# Minibinder mutations against a GIY-YIG nuclease superfamily protein

The target was a GIY-YIG nuclease superfamily protein from Alphaproteobacteria.

Target sequence: MRVDESRCTAAYIMASRRHGTLYTGSALDLIPRVGDHKQGVGSKFVAKYGVTKLVWFEQFMSEARDREYEIKHWNRDWKVELIERSNPDWNDLFPVLSGAELPRRRSGS

Starting binder sequence: QSMADQLYDMLEVIFAMRRQSDGALRGFLIRLTFQAAGLLRKVNAFVQRGESSPAARREARELRRQLRQTRRNFRRAVREFRRVMRARQ

All structures and binding effects described here came from computation, not from experiment.

## R to M at position 76

Changing R to M at position 76 of the binder gave a predicted loss against the starting design, which remained the baseline. R76, in helix 3, had no steady target contact, yet the candidate could not be placed on the target with confidence. The contacts did not explain this.

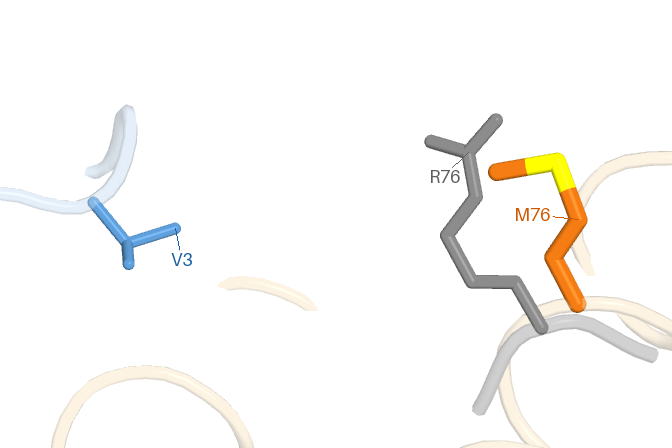
R to M at position 76, shown with target V3; the old side chain is gray, the new one orange and the target's residues blue. Dashes in these pictures mark polar contacts in a single prediction; the description keeps to bonds found in a majority of the models.

## R to D at position 18

With R to D at position 18, the modelled interface deteriorated. In the baseline, this helix 1 arginine hydrogen-bonded to the backbone of target L97 and S98. Aspartate is shorter and cannot donate such bonds, which may be why the candidate lacked a reliable binding mode.

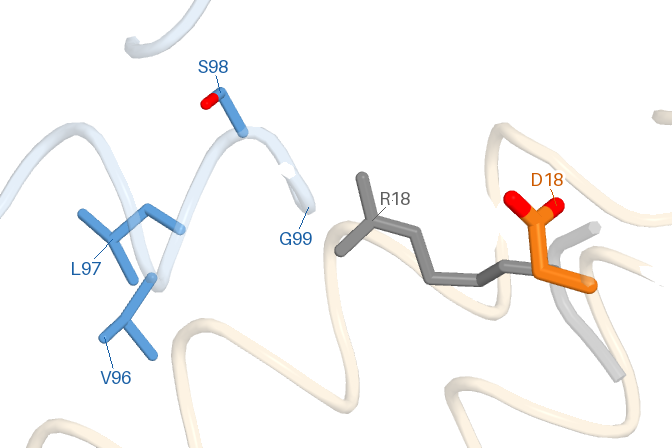
R to D at position 18, overlaid on the baseline pose, with target V96, L97, S98 and G99.

## D to E at position 9

A predicted loss followed D to E at position 9. Binder D9, in helix 1, had formed a salt bridge with target R105, while the candidate's placement was uncertain. Glutamate keeps the charge, so its extra length may have suited the site poorly.

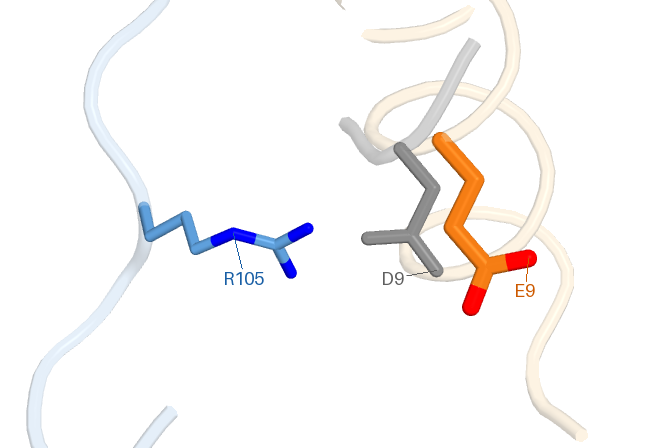
D to E at position 9, with target R105.

## F to L at position 15

F to L at position 15 brought a large predicted gain and became the baseline. From helix 1, F15 had rested against target V96, G99, E101 and L102; the leucine kept only L102. Elsewhere, binder Y8 gained a hydrogen bond to the backbone of target R106, binder R49 gained packing against target R85, and binder R31 lost its packing against target R7. A smaller hydrophobic side chain may have let the target's C-terminal loop settle more comfortably along the helix.

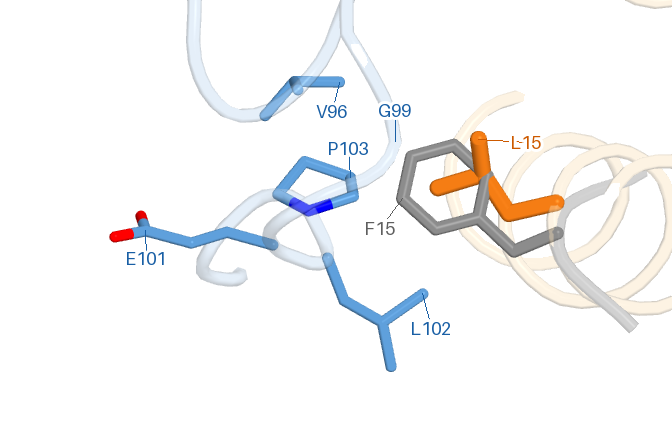
F to L at position 15, with target V96, G99, E101, L102 and P103.

## E to W at position 12 and Q to Y at position 35

Pairing E to W at position 12 with Q to Y at position 35 made the modelled interface deteriorate sharply. Binder E12 had lain against target L102, and the backbone of binder Q35 had hydrogen-bonded to target Q59. No dependable complex emerged. Either bulky ring could have crowded the interface, but neither was tested alone.

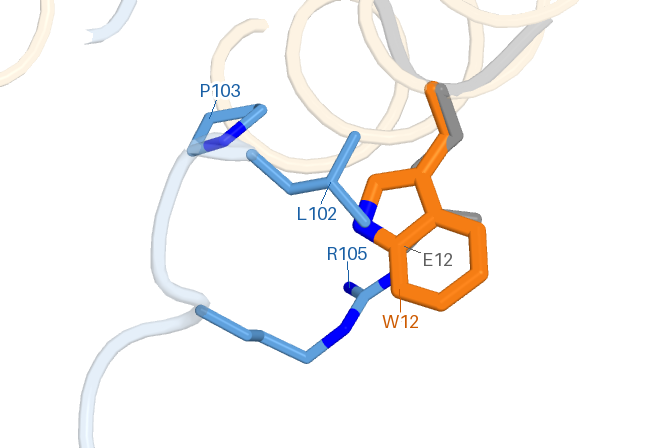
E to W at position 12, with target L102, P103 and R105.

## L to Q at position 11 and F to Q at position 34

L to Q at position 11 and F to Q at position 34 together caused a large predicted loss. Binder L11 had touched target P103, while F34, in helix 2, sat among target C8, L30, I31, F57, Q59 and L97. Polar amides probably matched these mostly nonpolar surfaces badly, leaving the binder without a clear position. The share due to each mutation was unknown.

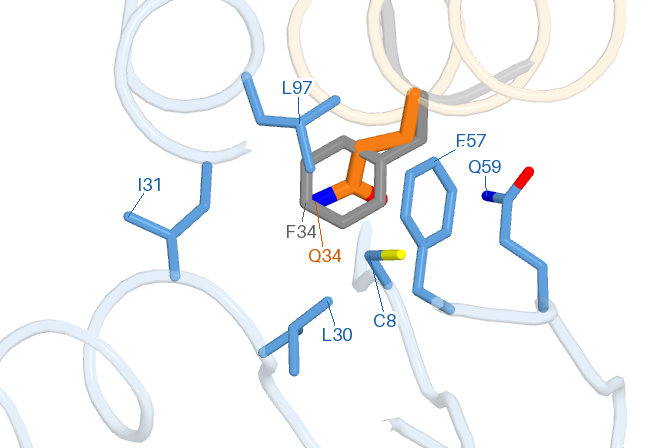
F to Q at position 34, overlaid on the baseline pose, with target C8, L30, I31, F57, Q59 and L97.

## R to Y at position 18 and R to M at position 76

The candidate with R to Y at position 18 and R to M at position 76 showed a large predicted loss. It had no trustworthy placement. In the baseline, binder R76 only grazed target M1, whereas R18 bonded to the backbone of target L97 and S98. Tyrosine may have failed to replace those bonds, although M76 had already been unfavorable by itself.

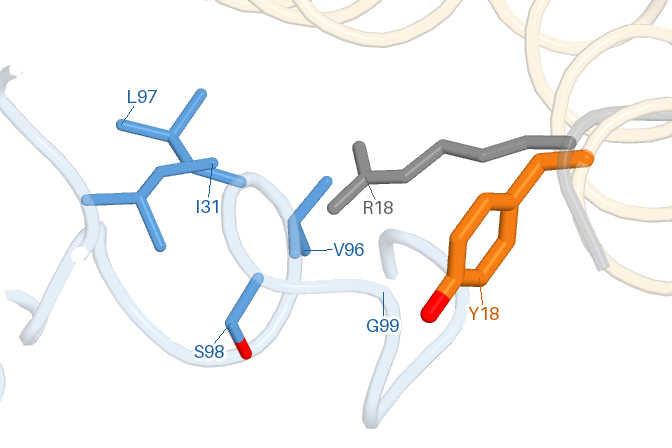
R to Y at position 18, overlaid on the baseline pose, with target I31 and V96 through G99.

## F to Q at position 28

The modelled interface improved with F to Q at position 28, and the mutation joined L15 in the baseline. F28, in helix 2, had only brushed target M1, and the glutamine made no lasting target contact. The contacts offered no clear explanation, though a polar side chain may suit a position with little to bury against.

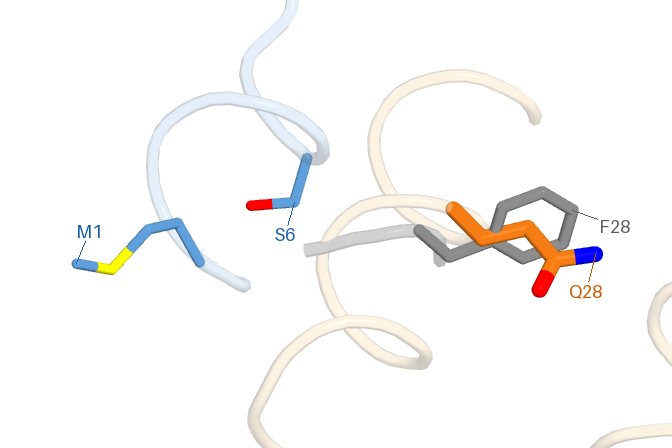
F to Q at position 28, with target M1 and S6.

## I to F at position 30 and R to S at position 31

Combining I to F at position 30 with R to S at position 31 produced a large predicted loss. Binder I30 had lightly touched target C8 and I31. In this baseline, binder R31 lay against target R7, and its backbone hydrogen-bonded to target Q59. The candidate's docking was unresolved, perhaps because of added bulk at 30, lost reach at 31, or both.

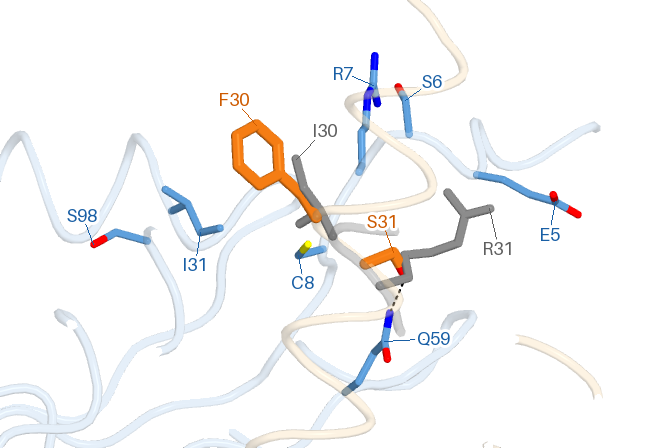
I to F at position 30 and R to S at position 31, with target residues including R7, C8, I31 and Q59.

## R to L at position 18 and R to S at position 31

Under R to L at position 18 and R to S at position 31, the modelled interface deteriorated greatly. No convincing arrangement was found. Leucine's side chain cannot reproduce arginine's hydrogen bonds to target L97 and S98, and serine offers little surface to target R7. Either could have contributed.

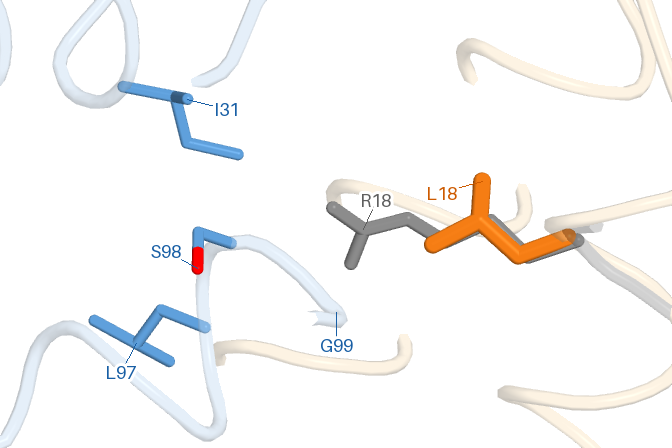
R to L at position 18, overlaid on the baseline pose, with target I31, L97, S98 and G99.

## F to W at position 34

F to W at position 34 led to a large predicted loss. The phenylalanine had occupied the patch around target C8, L30, I31, F57 and L97, but the tryptophan candidate could not be seated reliably. Aromatic character alone was apparently insufficient, and the larger ring system may not have fitted.

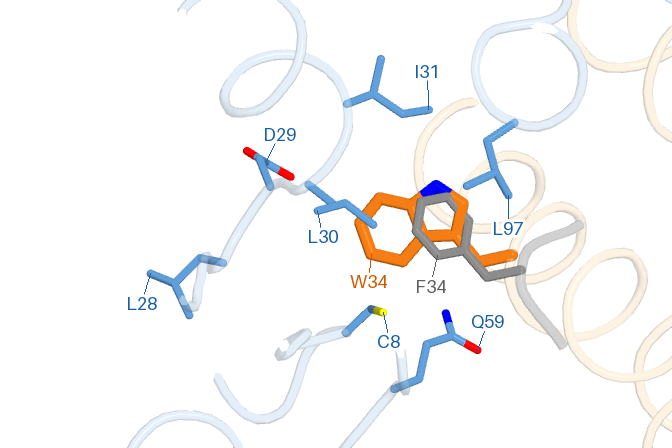
F to W at position 34, with target residues including C8, L30, I31, Q59 and L97.

## R to E at position 41 and E to V at position 59

A large predicted loss came from R to E at position 41 with E to V at position 59. Binder R41, in helix 2, had leaned on target S86 and L93, and binder E59, in helix 3, had formed a salt bridge with target R85. The new complex was too uncertain to read. Valine cannot keep that bridge and glutamate may have covered L93 poorly, but the effects were not separated.

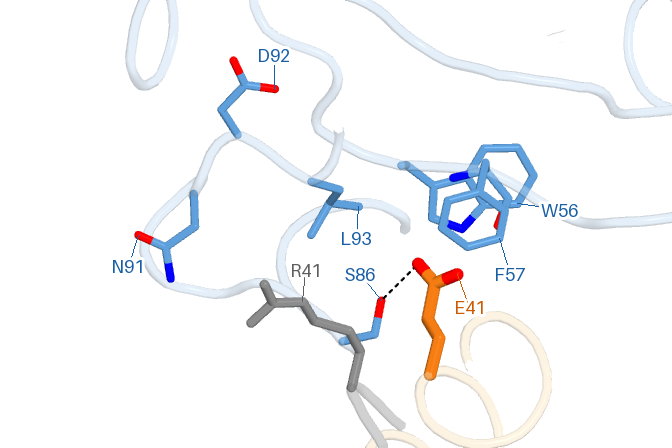
R to E at position 41, with target residues including F57, S86, D92 and L93.

## Q to H at position 28 and R to N at position 31

The modelled interface deteriorated severely with Q to H at position 28 and R to N at position 31. Binder Q28 had no regular partner, while R31 had engaged target R7 and Q59. As with the serine replacements at 31, the binding mode became unclear. This hinted that the long arginine mattered, although it was never mutated alone.

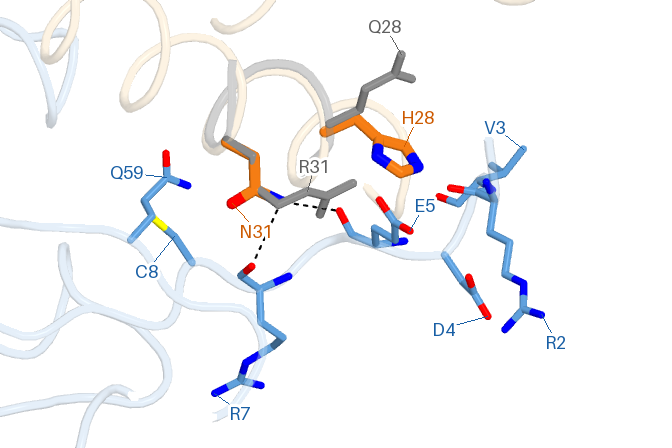
Q to H at position 28 and R to N at position 31, with target residues including V3, E5, R7, C8 and Q59.

## A to Q at position 45

Mutating A to Q at position 45 resulted in a large predicted loss. The helix 2 alanine had sat against target S86, and the candidate found no well-defined fit. The helix probably passed too close to the target here to accommodate glutamine.

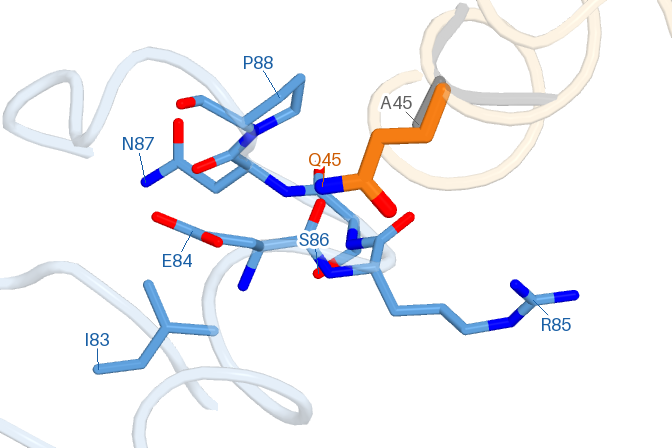
A to Q at position 45, overlaid on the baseline pose, with target I83 through P88.

## R to W at position 41 and Q to R at position 48

With R to W at position 41 and Q to R at position 48, the modelled interface improved greatly, and both mutations entered the baseline. Where binder R41 had met target S86 and L93, W41 spread across target F57, L93, V96 and L97, a hydrophobic surface suited to a broad ring. Binder Q48 had scarcely reached target P88; R48 packed against it and formed a salt bridge with target D89.

Binder A45 also picked up target P88, while binder F34 lost its packing against target Q59. Both the added burial and the charge pair plausibly helped, but neither mutation was isolated.

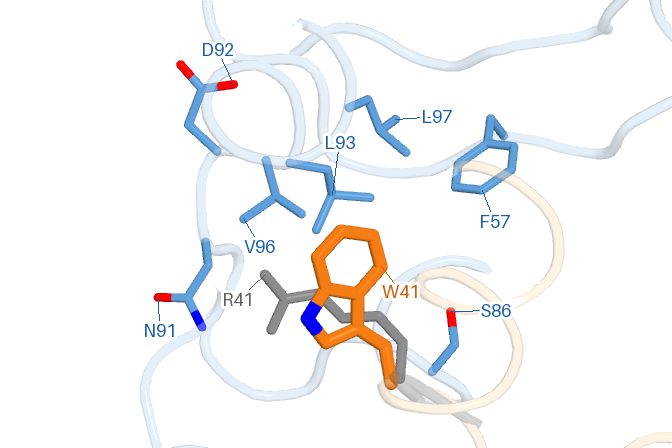
R to W at position 41, with target residues including F57, S86, L93, V96 and L97.

## E to Q at position 12

E to Q at position 12 left the modelled interface about level and was not kept. Both side chains rested on target L102, suggesting that this contact did not need a charge. Binder Y8 lost its hydrogen bond to the backbone of target R104 without evident net cost.

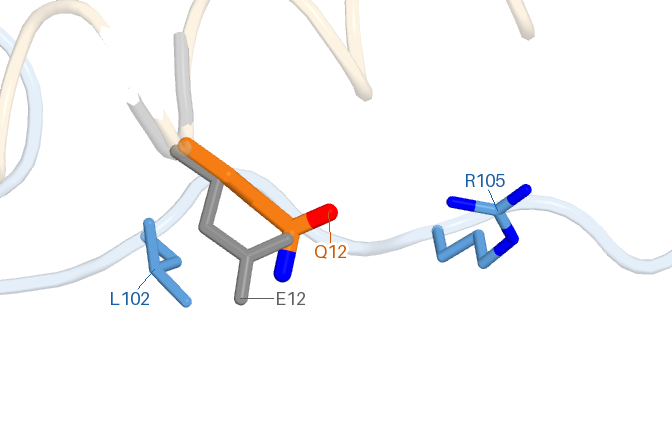
E to Q at position 12, with target L102 and R105.

## R to L at position 26 and W to F at position 41

R to L at position 26 plus W to F at position 41 gave a large predicted loss. Neither residue at 26 contacted the target consistently. Binder F41 kept target F57 and L93 and reached S86, but gave up V96 and L97; binder R49 also stopped packing against target R85. Reduced hydrophobic coverage seemed the likelier cause, though an effect of L26 could not be excluded.

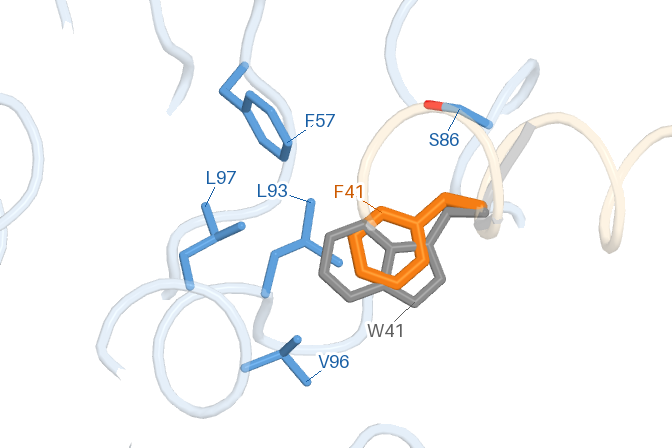
W to F at position 41, with target F57, S86, L93, V96 and L97.

## K to Q at position 42

There was little predicted change from K to Q at position 42, so the baseline kept its lysine. Both residues merely skimmed target S86, consistent with a peripheral site on helix 2. Elsewhere, binder F34 regained packing against target Q59, and binder R31 lost it against target C8.

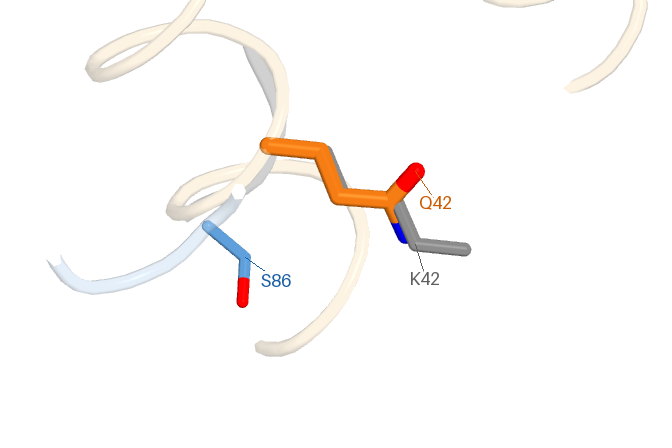
K to Q at position 42, with target S86.

## D to S at position 5

The modelled interface held roughly steady after D to S at position 5, and the baseline stood. The aspartate's salt bridge with target R105 gave way to a glancing contact. That bridge may have been dispensable because binder D9, one helical turn away, paired with the same arginine.

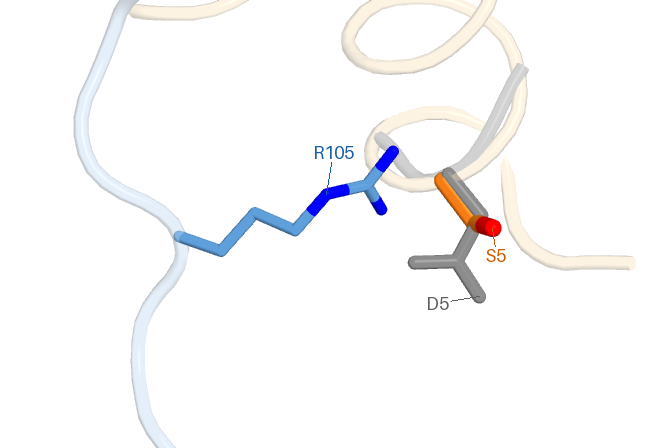
D to S at position 5, with target R105.

## The resulting design

The best design carried F to L at position 15, F to Q at position 28, R to W at position 41 and Q to R at position 48. It showed a large predicted gain over the start, and its interface was modelled with confidence.

Final binder sequence: QSMADQLYDMLEVILAMRRQSDGALRGQLIRLTFQAAGLLWKVNAFVRRGESSPAARREARELRRQLRQTRRNFRRAVREFRRVMRARQ

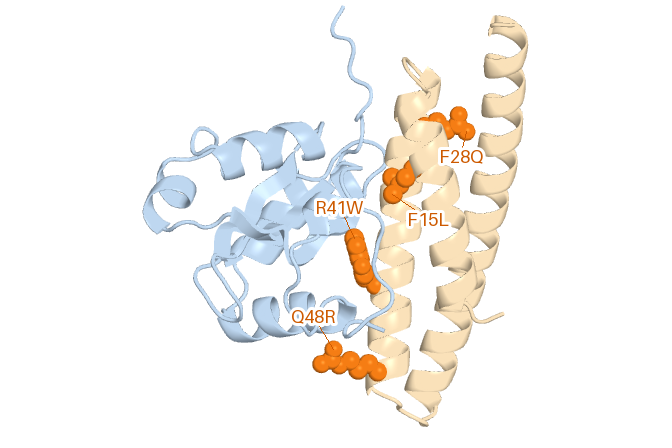
The whole final complex, with the target pale blue, the binder pale orange and the side chains that differ from the start as orange spheres.

## What this target wanted from a binder

The predictions favored aromatic anchors on helix 2, each sized to its site: phenylalanine at 34 against target C8, L30, I31, F57 and L97, and tryptophan at 41 against target F57, L93, V96 and L97. Further along, they favored a small alanine at 45 and an arginine at 48 facing target D89. Support for W41 and R48 came only from paired mutations.

On helix 1, the models preferred leucine over phenylalanine at 15 beside target L102, aspartate over glutamate at 9 beside target R105, and arginine at 18 to bond with the backbone of target L97 and S98. Binder Y8, L11 and L40 covered target P103, binder R31 met target C8 and Q59, and binder R49 and E59 engaged target R85, though none was tested individually. Glutamine was preferred to phenylalanine at the outlying position 28, and the charges at 5, 12 and 42 each appeared dispensable.

The predictions argued against enlarging the side chains at 34 or 45 and against replacing R18. More tentatively, they disfavored shortening R31, shrinking W41 or placing polar residues on the target's hydrophobic surfaces.